The site on this target, a bacterial DUF4248 domain-containing protein, is awkward because it mixes two kinds of chemistry. Basic side chains line a helix, with aliphatic and aromatic surface close beside them and polar groups at the edge. A binder has to satisfy the charge without giving up the greasy contact. The binder here is a nanobody, and both chains are numbered sequentially from their first residue. Structures and the direction of every binding change are computed predictions, with no measurement behind them.

Target sequence: MEMRTYTKSELARLYFPMLDADLAMRKLRRWIKQNPALDEALSLCHVSKNADFYSRKQVSLIVEYFDEP
Starting nanobody, the first incumbent: QVQLQESGGGLVQPGGSLRLSCAASGDIDRIYDVGWYRQAPGHQRELVAVKLDDGTEKYTESVKGRFTISRDNARKMVYLQMNSLKPEDTAVYYCNAEIRGKGPPNYQGKDYWGQGTQVTVSS

A model of the two together, with the target as the first chain:
Amino acid sequence: MEMRTYTKSELARLYFPMLDADLAMRKLRRWIKQNPALDEALSLCHVSKNADFYSRKQVSLIVEYFDEP
Amino acid sequence: QVQLQESGGGLVQPGGSLRLSCAASGDIDRIYDVGWYRQAPGHQRELVAVKLDDGTEKYTESVKGRFTISRDNARKMVYLQMNSLKPEDTAVYYCNAEIRGKGPPNYQGKDYWGQGTQVTVSS
Repeated sequence: MEMRTYTKSELARLYFPMLDADLAMRKLRRWIKQNPALDEALSLCHVSKNADFYSRKQVSLIVEYFDEP
Repeated sequence: QVQLQESGGGLVQPGGSLRLSCAASGDIDRIYDVGWYRQAPGHQRELVAVKLDDGTEKYTESVKGRFTISRDNARKMVYLQMNSLKPEDTAVYYCNAEIRGKGPPNYQGKDYWGQGTQVTVSS
């Protein structure tokens, strides 16, 4: 996959292609919360928690923990 | 290792009921999201019902009000109660679960699939 900014729904659908966007996003969020170190690292990337996207740096961190989809 | 096995499929008349069971076995630490999917001949596998770890349930529109997903964590079982069955429900039904095995820390659950159980609704 390309390391770039993704919307949260876009990235979640890559990891869980059988789920609709809402379900996929809920599942990815749970995966992140189950890894407190990842959750903390994402919060330190200077992107609002309410943003509808992950930055390139955040995507790289997610892929580091969960591998490419 | 970890395995899912469905049971409870069979032949039933329209308007009838079936209860599918899915047993998770093996080296299991935790079961997260669970779901049921189905595939009719010539069609792609489609979502039927899902129950997320946070308790959220979702059903495909054609089964709402007729099907109910449930689980028994102590027995590591997932169920699909299917009522008011229609010929259009004929398919192979697959259990899906996100399961974390026992082992070193920091494991994501992985998605596992059963081999399927045939449900046939025939007039």

The target's basic residues here are Arg26, Lys27 and Arg30. Leu19, Leu23, Trp31 and Phe66 supply nonpolar surface, Gln34 and Asn35 are polar, and Asp20 is acidic. The starting nanobody has no reliable predicted pose, so its own contacts can't be read.

The first mutant carries p.Tyr32Met in CDR1, p.Thr56Phe in CDR2, and p.Asn106Gly and p.Asp111Pro in CDR3. Our model estimates that this set leaves binding about unchanged, and the incumbent stays. In the mutant's model, Phe56 lies against the target's Leu23 and Arg26, while Met32 makes only slight contact with Arg30 and Gln34. Gly106 grazes Asn35, and Pro111 has no lasting contact. A nonpolar ring suits Leu23, but that one patch is probably too little to carry the interface.

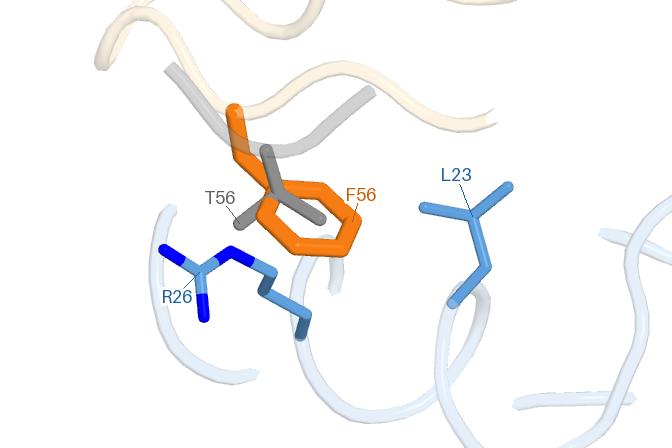
Close-up of p.Thr56Phe beside the target's Leu23 and Arg26, with the old side chain gray, the new one orange and the target's residues blue. These views use one predicted model apiece and draw its polar contacts as dashes; only those that persist from model to model count as bonds in the text.

The next mutant combines p.Tyr32Arg in CDR1, p.Asp53Leu in CDR2 and p.Asn106Asp in CDR3. The binder bearing them is predicted to engage the target less tightly than the incumbent does, so none is kept. Neither model gives a trustworthy pose, and the contacts can't explain the drop. One plausible contributor is Arg32, which brings positive charge to a target surface that is already basic.

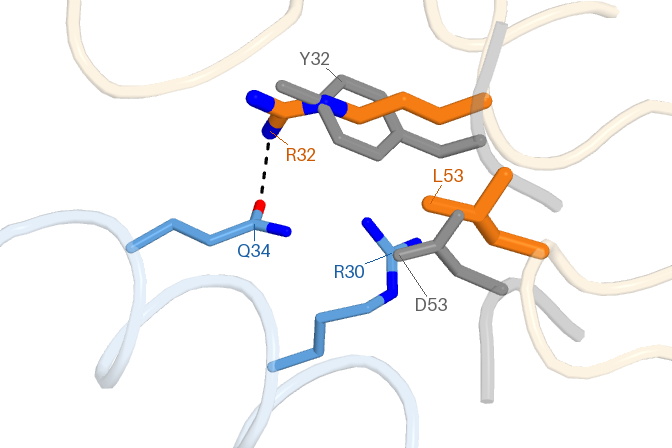
Close-up of p.Tyr32Arg and p.Asp53Leu, with the target's Arg30 and Gln34.

Another mutant of the starting design pairs p.Asp53Leu in CDR2 with p.Tyr107Gly and p.Gln108His in CDR3. If these changes go ahead, the incumbent is predicted to be far outperformed as a binder of the target. All three carry forward. A readable interface now appears: Leu53 packs against the target's Arg30, His108 sits against Trp31 and Phe66, and Gly107 just reaches Gln34. Histidine's aromatic ring plausibly suits that aromatic pair. p.Asp53Leu also features in the previous, weaker mutant, so it doesn't guarantee a gain by itself.

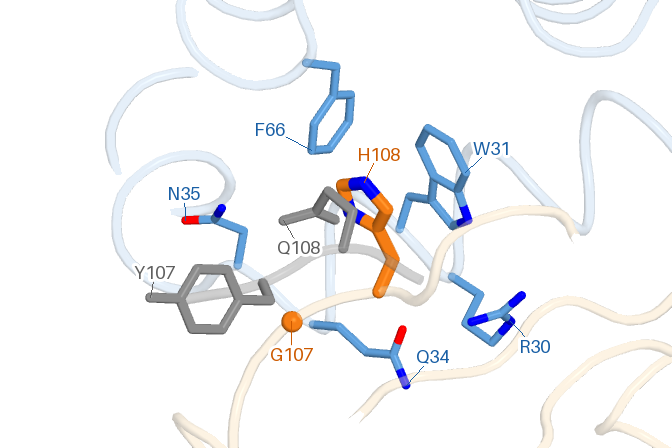
Close-up of p.Gln108His and p.Tyr107Gly, with the target's Arg30, Trp31, Gln34, Asn35 and Phe66.

Two neighbors in CDR3 change next, p.Pro105Arg and p.Asn106Ser. As a result, predicted affinity decreases sharply, and the incumbent stands. In the incumbent, Pro105 has no steady contact and Asn106 only grazes the target's Gln34, so little visible contact is at stake. The mutant has no dependable pose. The added positive charge of Arg105 may be unwelcome near a basic surface, but the contacts alone don't account for so large a loss.

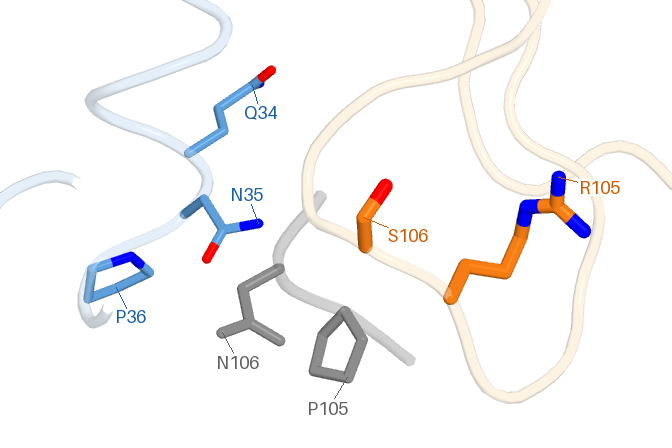
Close-up of p.Asn106Ser and p.Pro105Arg, laid onto the earlier design's pose, with the target's Gln34, Asn35 and Pro36.

The following mutant has p.Tyr32Ile in CDR1, p.Val50Met in CDR2 and p.Glu98Leu at the start of CDR3. Our model estimates that together they greatly diminish binding, and they are dropped. In the incumbent, Glu98 forms salt bridges with the target's Lys27 and Arg30, hydrogen-bonds to Trp31 and packs on it. Tyr32 packs on Arg30, and Val50 lightly touches Leu19 and Leu23. None of this can be placed with confidence in the mutant. Leucine can't replace glutamate's negative charge, a likely part of the loss.

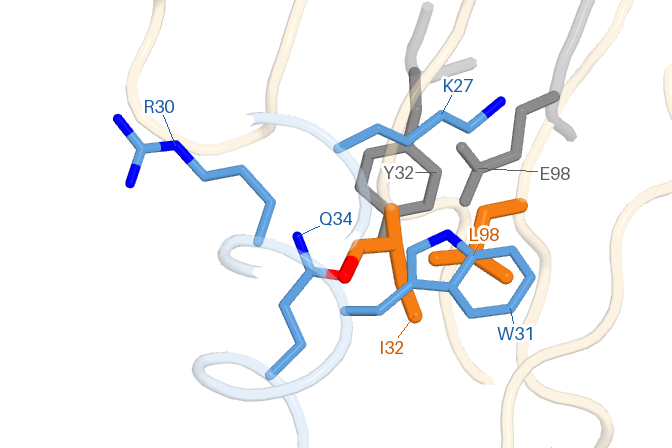
Close-up of p.Glu98Leu and p.Tyr32Ile, with the target's Lys27, Arg30, Trp31 and Gln34.

Next come p.Tyr32Asn in CDR1, p.Leu53Thr and p.Asp54Lys in CDR2, and p.Gly109Ile in CDR3. The binder bearing all four is predicted to engage the target far less tightly than the incumbent does, which remains in place. Before the changes, Tyr32 and Leu53 pack on the target's Arg30, Asp54 makes a salt bridge with Arg26, and Gly109 grazes Trp31. Afterwards the pose is unreliable. Lys54 would set positive charge against positive charge, a probable cost, though the other three changes may share it.

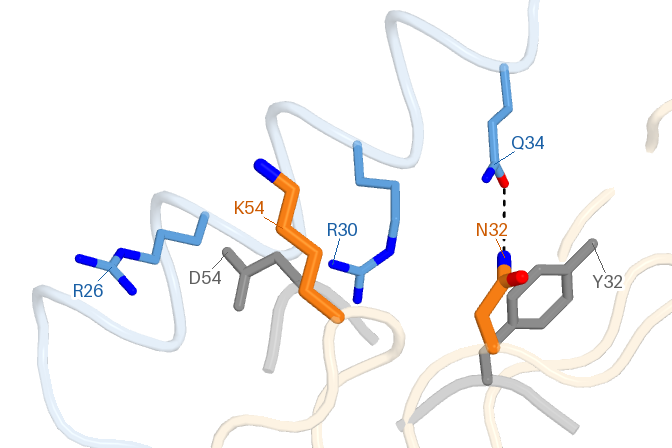
Close-up of p.Tyr32Asn and p.Asp54Lys, with the target's Arg26, Arg30 and Gln34.

This mutant carries p.Glu57Ile in CDR2 and p.Gly107Gln in CDR3. If both changes go ahead, the incumbent is predicted to be outperformed as a binder of the target. Both are carried forward. Their own contacts hardly show why: residue 57 has no steady contact before or after, and residue 107 only grazes the target's Gln34 either way. Val50, itself unchanged, now packs on Leu19 and Leu23. That extra nonpolar contact may help, but how the two changes bring it about is unclear.

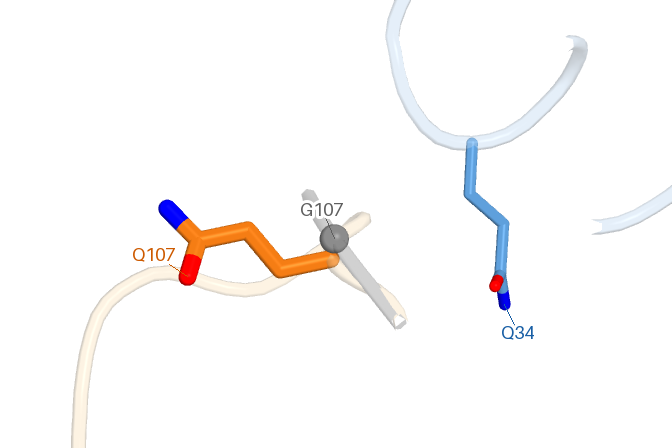
Close-up of p.Gly107Gln, with the target's Gln34.

The next set is p.Asp33Leu in CDR1, p.Asp54Asn in CDR2 and p.Asn106Glu in CDR3. As a result of these changes, predicted affinity decreases by a wide margin, so the incumbent is retained. Its Asp33 makes salt bridges with the target's Lys27 and Arg30, and its Asp54 makes one with Arg26. Asn106 touches Gln34 and Asn35 only lightly. The mutant's pose can't be trusted. Two acids facing basic residues disappear at once, which is a likely reason for the fall, and the new Glu106 doesn't make up for them.

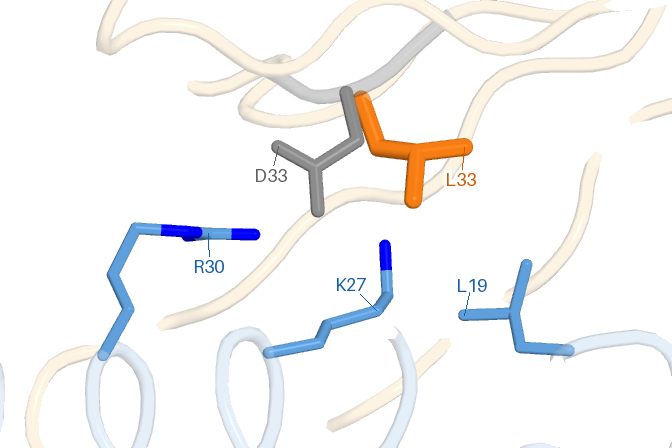
Close-up of p.Asp33Leu, laid onto the earlier design's pose, with the target's Leu19, Lys27 and Arg30.

Four polar substitutions follow: p.Asp33Ser in CDR1, p.Thr56Asn in CDR2, and p.Glu98Thr and p.Asn106Gln in CDR3. Our model estimates that the set diminishes binding heavily, and nothing is kept. Asp33 and Glu98 both form salt bridges with the target's Lys27 and Arg30 in the incumbent, while Thr56 hydrogen-bonds to Arg26 and packs on it. Asn106 has only a glancing role. No firm pose survives. Serine and threonine are polar but uncharged, so they probably can't stand in for the acids.

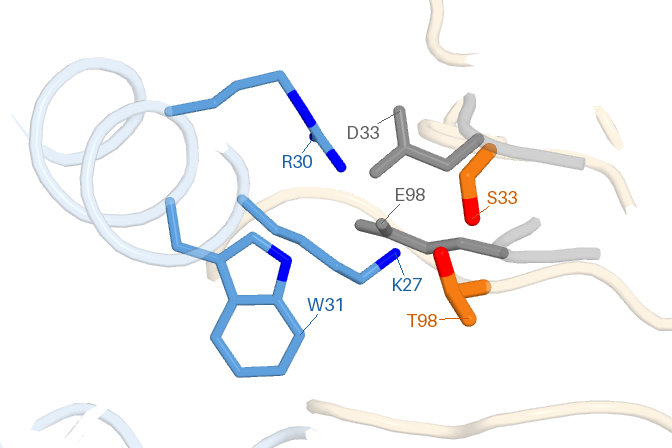
Close-up of p.Glu98Thr and p.Asp33Ser, laid onto the earlier design's pose, with the target's Lys27, Arg30 and Trp31.

Now p.Tyr32Asn in CDR1 joins p.Gly101Leu, p.Pro104Ser and p.Gln107Gly in CDR3. The binder bearing these four is predicted to engage the target more tightly than the incumbent does. All are adopted, returning position 107 to glycine. Asn32 still packs on the target's Arg30 but gives up Tyr32's contact with Gln34. Residues 101 and 104 have no steady contact before or after. Gly107 now hydrogen-bonds to Asn35 through its backbone, and His108 adds another hydrogen bond there. Val50 loses its packing on Leu19 and Leu23. The new polar contacts at Asn35 may outweigh that loss.

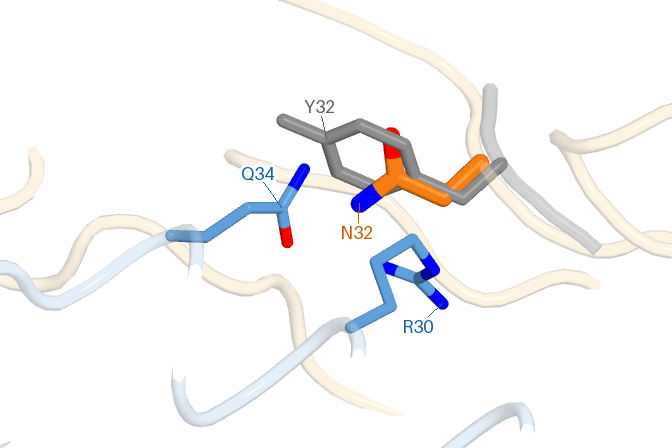
Close-up of p.Tyr32Asn, with the target's Arg30 and Gln34.

CDR2 takes most of the next mutant, with p.Leu52Gly, p.Leu53Ile and p.Lys58Leu, alongside p.Gly109Lys in CDR3. If these changes go ahead, the incumbent is predicted to be the better binder of the target by far, and it stays. Its Leu52 packs on the target's Leu23 and Arg26, and its Leu53 on Arg30. Lys58 pairs with the acidic Asp20 and packs on Leu23, and Gly109 grazes Trp31. The mutant has no credible pose. Glycine lacks a side chain to cover Leu23, and leucine can't pair with Asp20, so either could contribute.

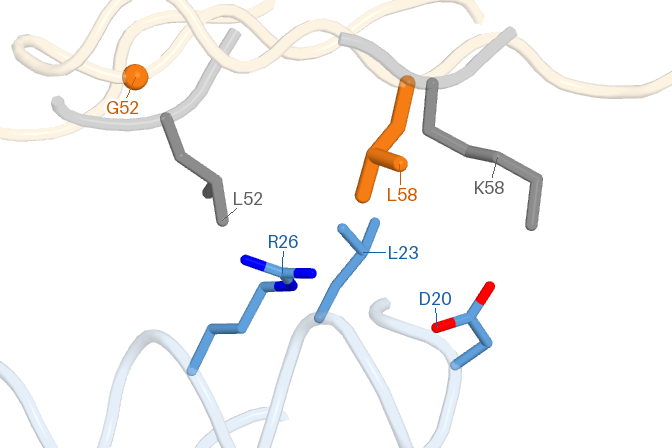
Close-up of p.Lys58Leu and p.Leu52Gly, laid onto the earlier design's pose, with the target's Asp20, Leu23 and Arg26.

Here p.Leu53Arg and p.Asp54Gln in CDR2 meet p.His108Phe in CDR3. As a result, predicted affinity decreases greatly, and the three are discarded. The incumbent's Leu53 packs on the target's Arg30, Asp54 forms a salt bridge with Arg26, and His108 packs on Trp31 and Phe66 while hydrogen-bonding to Asn35. The mutant's contacts can't be read. Phenylalanine keeps an aromatic ring but can't make histidine's side-chain hydrogen bonds. The charge changes at 53 and 54 are just as plausible a cause.

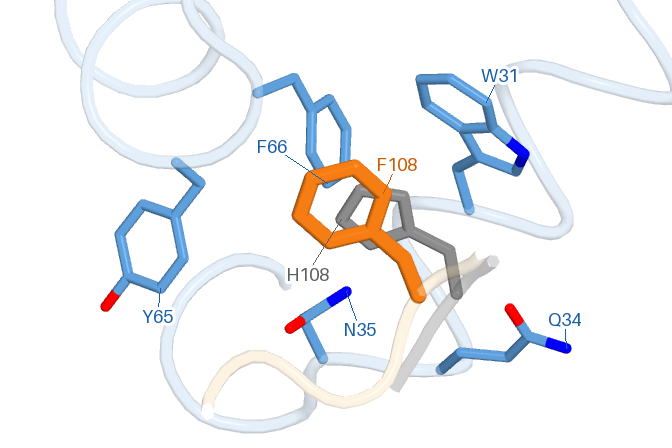
Close-up of p.His108Phe, with the target's Trp31, Gln34, Asn35, Tyr65 and Phe66.

The next mutant holds p.Leu52Met and p.Thr56Val in CDR2 and p.Gly107Thr in CDR3. Our model estimates that they diminish binding, though not drastically, and the incumbent holds its place. This pose is readable. Met52 packs on the target's Arg26 and Lys27 and no longer on Leu23, while Val56 packs on Arg26. Thr107 hydrogen-bonds to Asn35 and to the backbone of Gln34. Asp111 gains a salt bridge with Lys27, but Asn32 loses its packing on Arg30 and His108 its hydrogen bond to Asn35. The losses may outweigh the gains, with no single change clearly to blame.

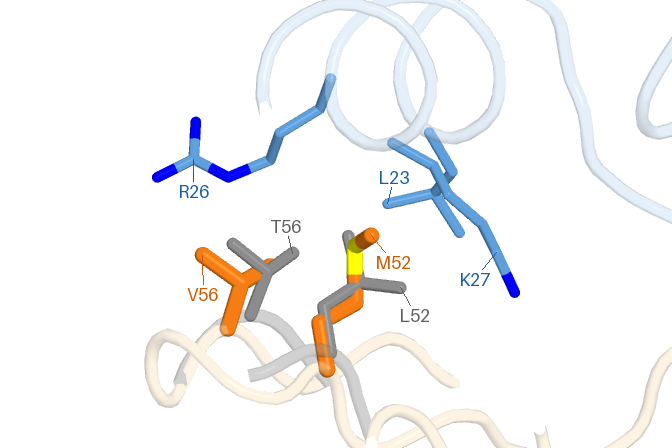
Close-up of p.Leu52Met and p.Thr56Val, with the target's Leu23, Arg26 and Lys27.

Next are p.Asn32Tyr and p.Asp33Lys in CDR1, with p.Leu52Ile and p.Leu53Ile in CDR2. The binder bearing them is predicted to engage the target much less tightly than the incumbent does, so none is taken up. Asp33's salt bridges with the target's Lys27 and Arg30 are at stake, as is the packing of Asn32 and Leu53 on Arg30 and of Leu52 on Leu23 and Arg26. The pose becomes uncertain. Lys33 reverses the charge in front of two basic residues, the likeliest single problem.

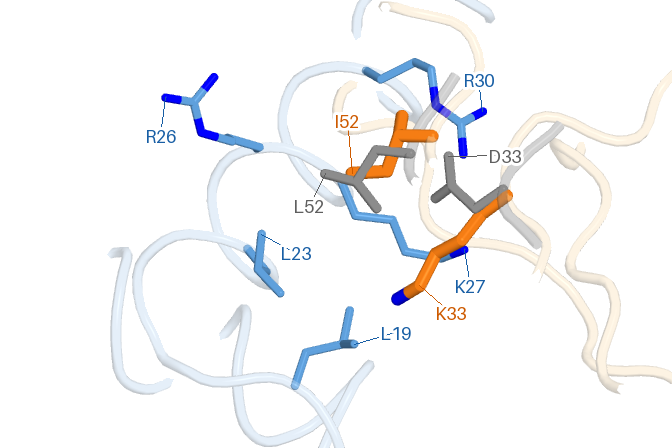
Close-up of p.Asp33Lys and p.Leu52Ile, laid onto the earlier design's pose, with the target's Leu19, Leu23, Arg26, Lys27 and Arg30.

Another four-change mutant has p.Asn32Ser in CDR1, p.Leu52Val and p.Asp54Arg in CDR2, and p.Gly109Arg in CDR3. If it goes ahead, the incumbent is predicted to be much the better binder of the target, and it is kept. There, Asp54 pairs with the target's Arg26, Leu52 packs on Leu23 and Arg26, Asn32 packs on Arg30, and Gly109 lightly meets Trp31. The mutant yields no dependable pose. Arg54 probably repels Arg26, though the shares of the other changes can't be separated.

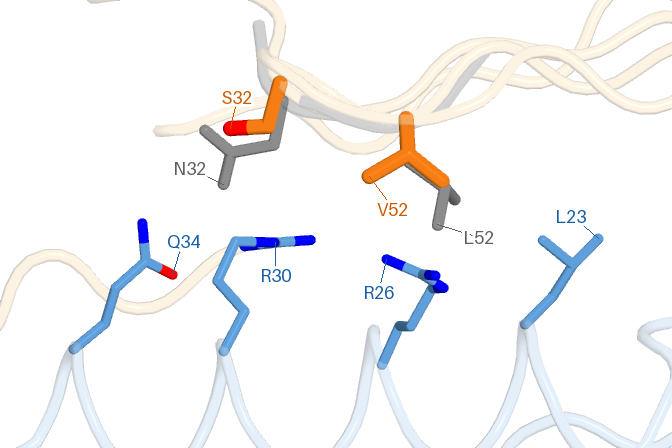
Close-up of p.Leu52Val and p.Asn32Ser, laid onto the earlier design's pose, with the target's Leu23, Arg26, Arg30 and Gln34.

Only two changes make up this mutant, p.Asp33Gln in CDR1 and p.Gly107Leu in CDR3. As a result of the pair, predicted affinity decreases strongly, and the incumbent carries on. Asp33 holds salt bridges with the target's Lys27 and Arg30, and Gly107 a backbone hydrogen bond to Asn35. Neither can be located reliably afterwards. Glutamine is polar but neutral, so losing the charge is a reasonable explanation, though the bulk of Leu107 may matter too.

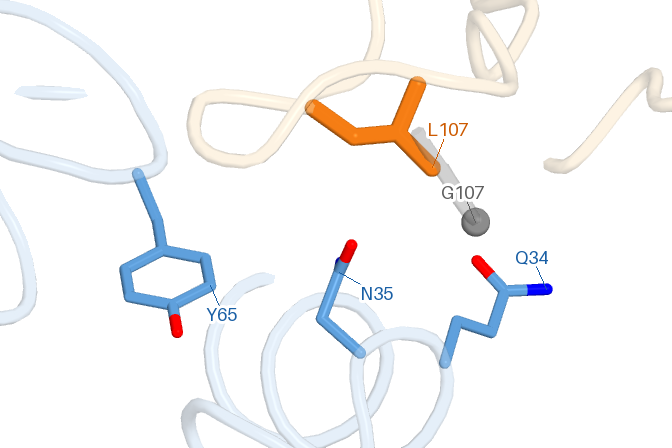
Close-up of p.Gly107Leu, laid onto the earlier design's pose, with the target's Gln34, Asn35 and Tyr65.

The next combination is p.Asp33Gly in CDR1, p.Thr56Tyr and p.Lys58Arg in CDR2, and p.Gly107Ala in CDR3. Our model estimates that it diminishes binding severely, and it is set aside. Gly33 has no steady contact where Asp33 has salt bridges with the target's Lys27 and Arg30. Arg58 keeps Lys58's salt bridge with Asp20 and its packing on Leu23, and Tyr56 packs on Leu23 and Arg26. Ala107 packs on Gln34 without the backbone hydrogen bond to Asn35. Val50 regains Leu23 and Asp111 pairs with Lys27, while Asn32 and His108 lose contacts with Arg30 and Asn35. The missing acid at 33 is a likely major cost.

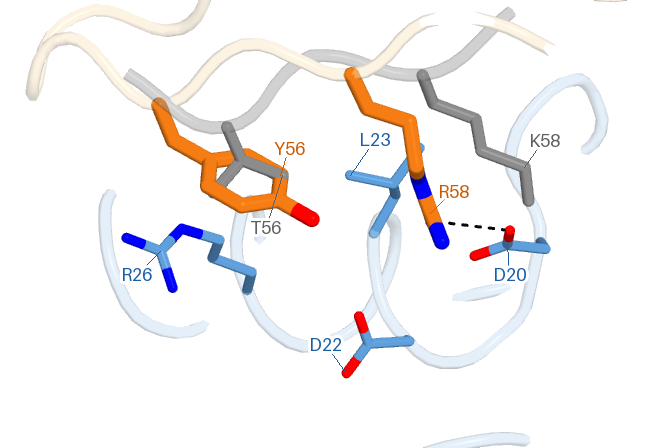
Close-up of p.Lys58Arg and p.Thr56Tyr, with the target's Asp20, Asp22, Leu23 and Arg26.

This mutant brings p.Leu53Tyr in CDR2 together with p.Gly107Tyr and p.Asp111Gly in CDR3. The binder bearing them is predicted to engage the target far less tightly than the incumbent does, which stays. Tyr53 still packs on the target's Arg30, and Tyr107 packs on Gln34 and Asn35 but loses the glycine's backbone hydrogen bond to Asn35. Asp111's faint contact with Lys27 disappears, while Asp33 adds packing there. More side-chain packing evidently doesn't ensure tighter predicted binding, and these contacts don't fully explain the size of the drop.

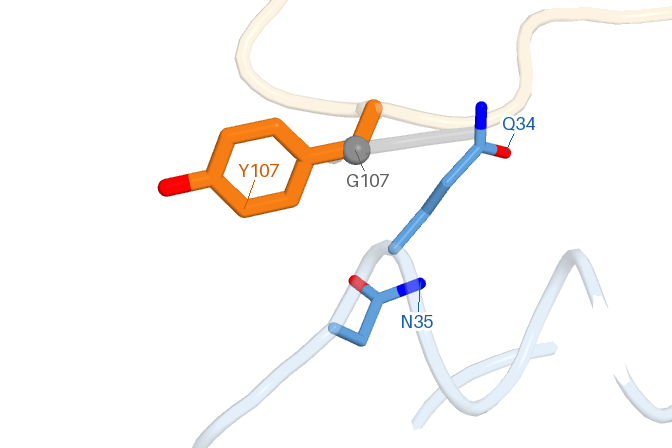
Close-up of p.Gly107Tyr, with the target's Gln34 and Asn35.

Next, p.Asp33Gly in CDR1 is combined with p.Glu98Gln and p.Gly107Lys in CDR3. If these changes go ahead, the incumbent is predicted to be far the better binder of the target. It therefore remains. Asp33 and Glu98 both form salt bridges with the target's Lys27 and Arg30, Glu98 also contacts Trp31, and Gly107 hydrogen-bonds to Asn35 through its backbone. The mutant's pose is unreliable. Removing both acids and adding a lysine shifts the charge the wrong way for a basic surface, a likely reason for the loss.

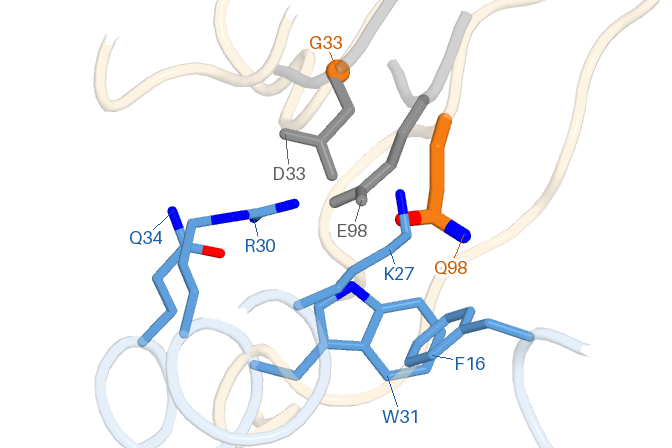
Close-up of p.Glu98Gln and p.Asp33Gly, laid onto the earlier design's pose, with the target's Phe16, Lys27, Arg30, Trp31 and Gln34.

The incumbent at this point is the overall best, predicted to bind far better than the starting nanobody and with a confident modelled interface. It differs from the start by p.Tyr32Asn, p.Asp53Leu, p.Glu57Ile, p.Gly101Leu, p.Pro104Ser, p.Tyr107Gly and p.Gln108His.

Best design: QVQLQESGGGLVQPGGSLRLSCAASGDIDRINDVGWYRQAPGHQRELVAVKLLDGTIKYTESVKGRFTISRDNARKMVYLQMNSLKPEDTAVYYCNAEIRLKGSPNGHGKDYWGQGTQVTVSS

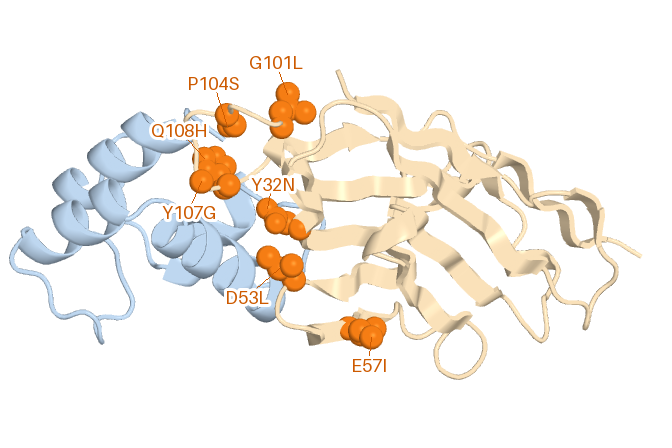
The whole final complex, with the target pale blue, the binder pale orange and the side chains that differ from the start shown as orange spheres.

What the predictions favor on this target is, first, negative charge facing its basic helix. Asp33 and Glu98 meet Lys27 and Arg30, and Asp54 meets Arg26. Every mutant that replaces one of these acids, whether with a neutral or a basic residue, falls far behind, though always with other changes present. Lys58 does the opposite job against the target's Asp20. Arginine there keeps the contacts, but within a mutant that fails for reasons not isolated.

Nonpolar packing comes next. Leu52 covers the target's Leu23 and Arg26, and Leu53 lies on Arg30; no replacement tried at either position accompanies a gain, even isoleucine. His108 suits the edge near Trp31, Phe66 and Asn35, offering both an aromatic ring and hydrogen bonding. Framework residues Tyr37, Arg45 and Trp113 also pack on the target's Met18, but they are never varied, so their importance is untested.

Gly107 looks best left small in the final setting, where its backbone reaches Asn35, although glutamine is tolerated in an earlier one. Position 32 is less settled: asparagine appears in both a losing and a winning mutant, so its neighbors matter. The things to avoid are extra positive charge toward Arg26, Lys27 and Arg30, loss of the acids, and bulk at 107 added merely to gain contact. Since nearly every lesson comes from combined changes, single changes at 33, 54, 98 and 108 would be the most informative to test next.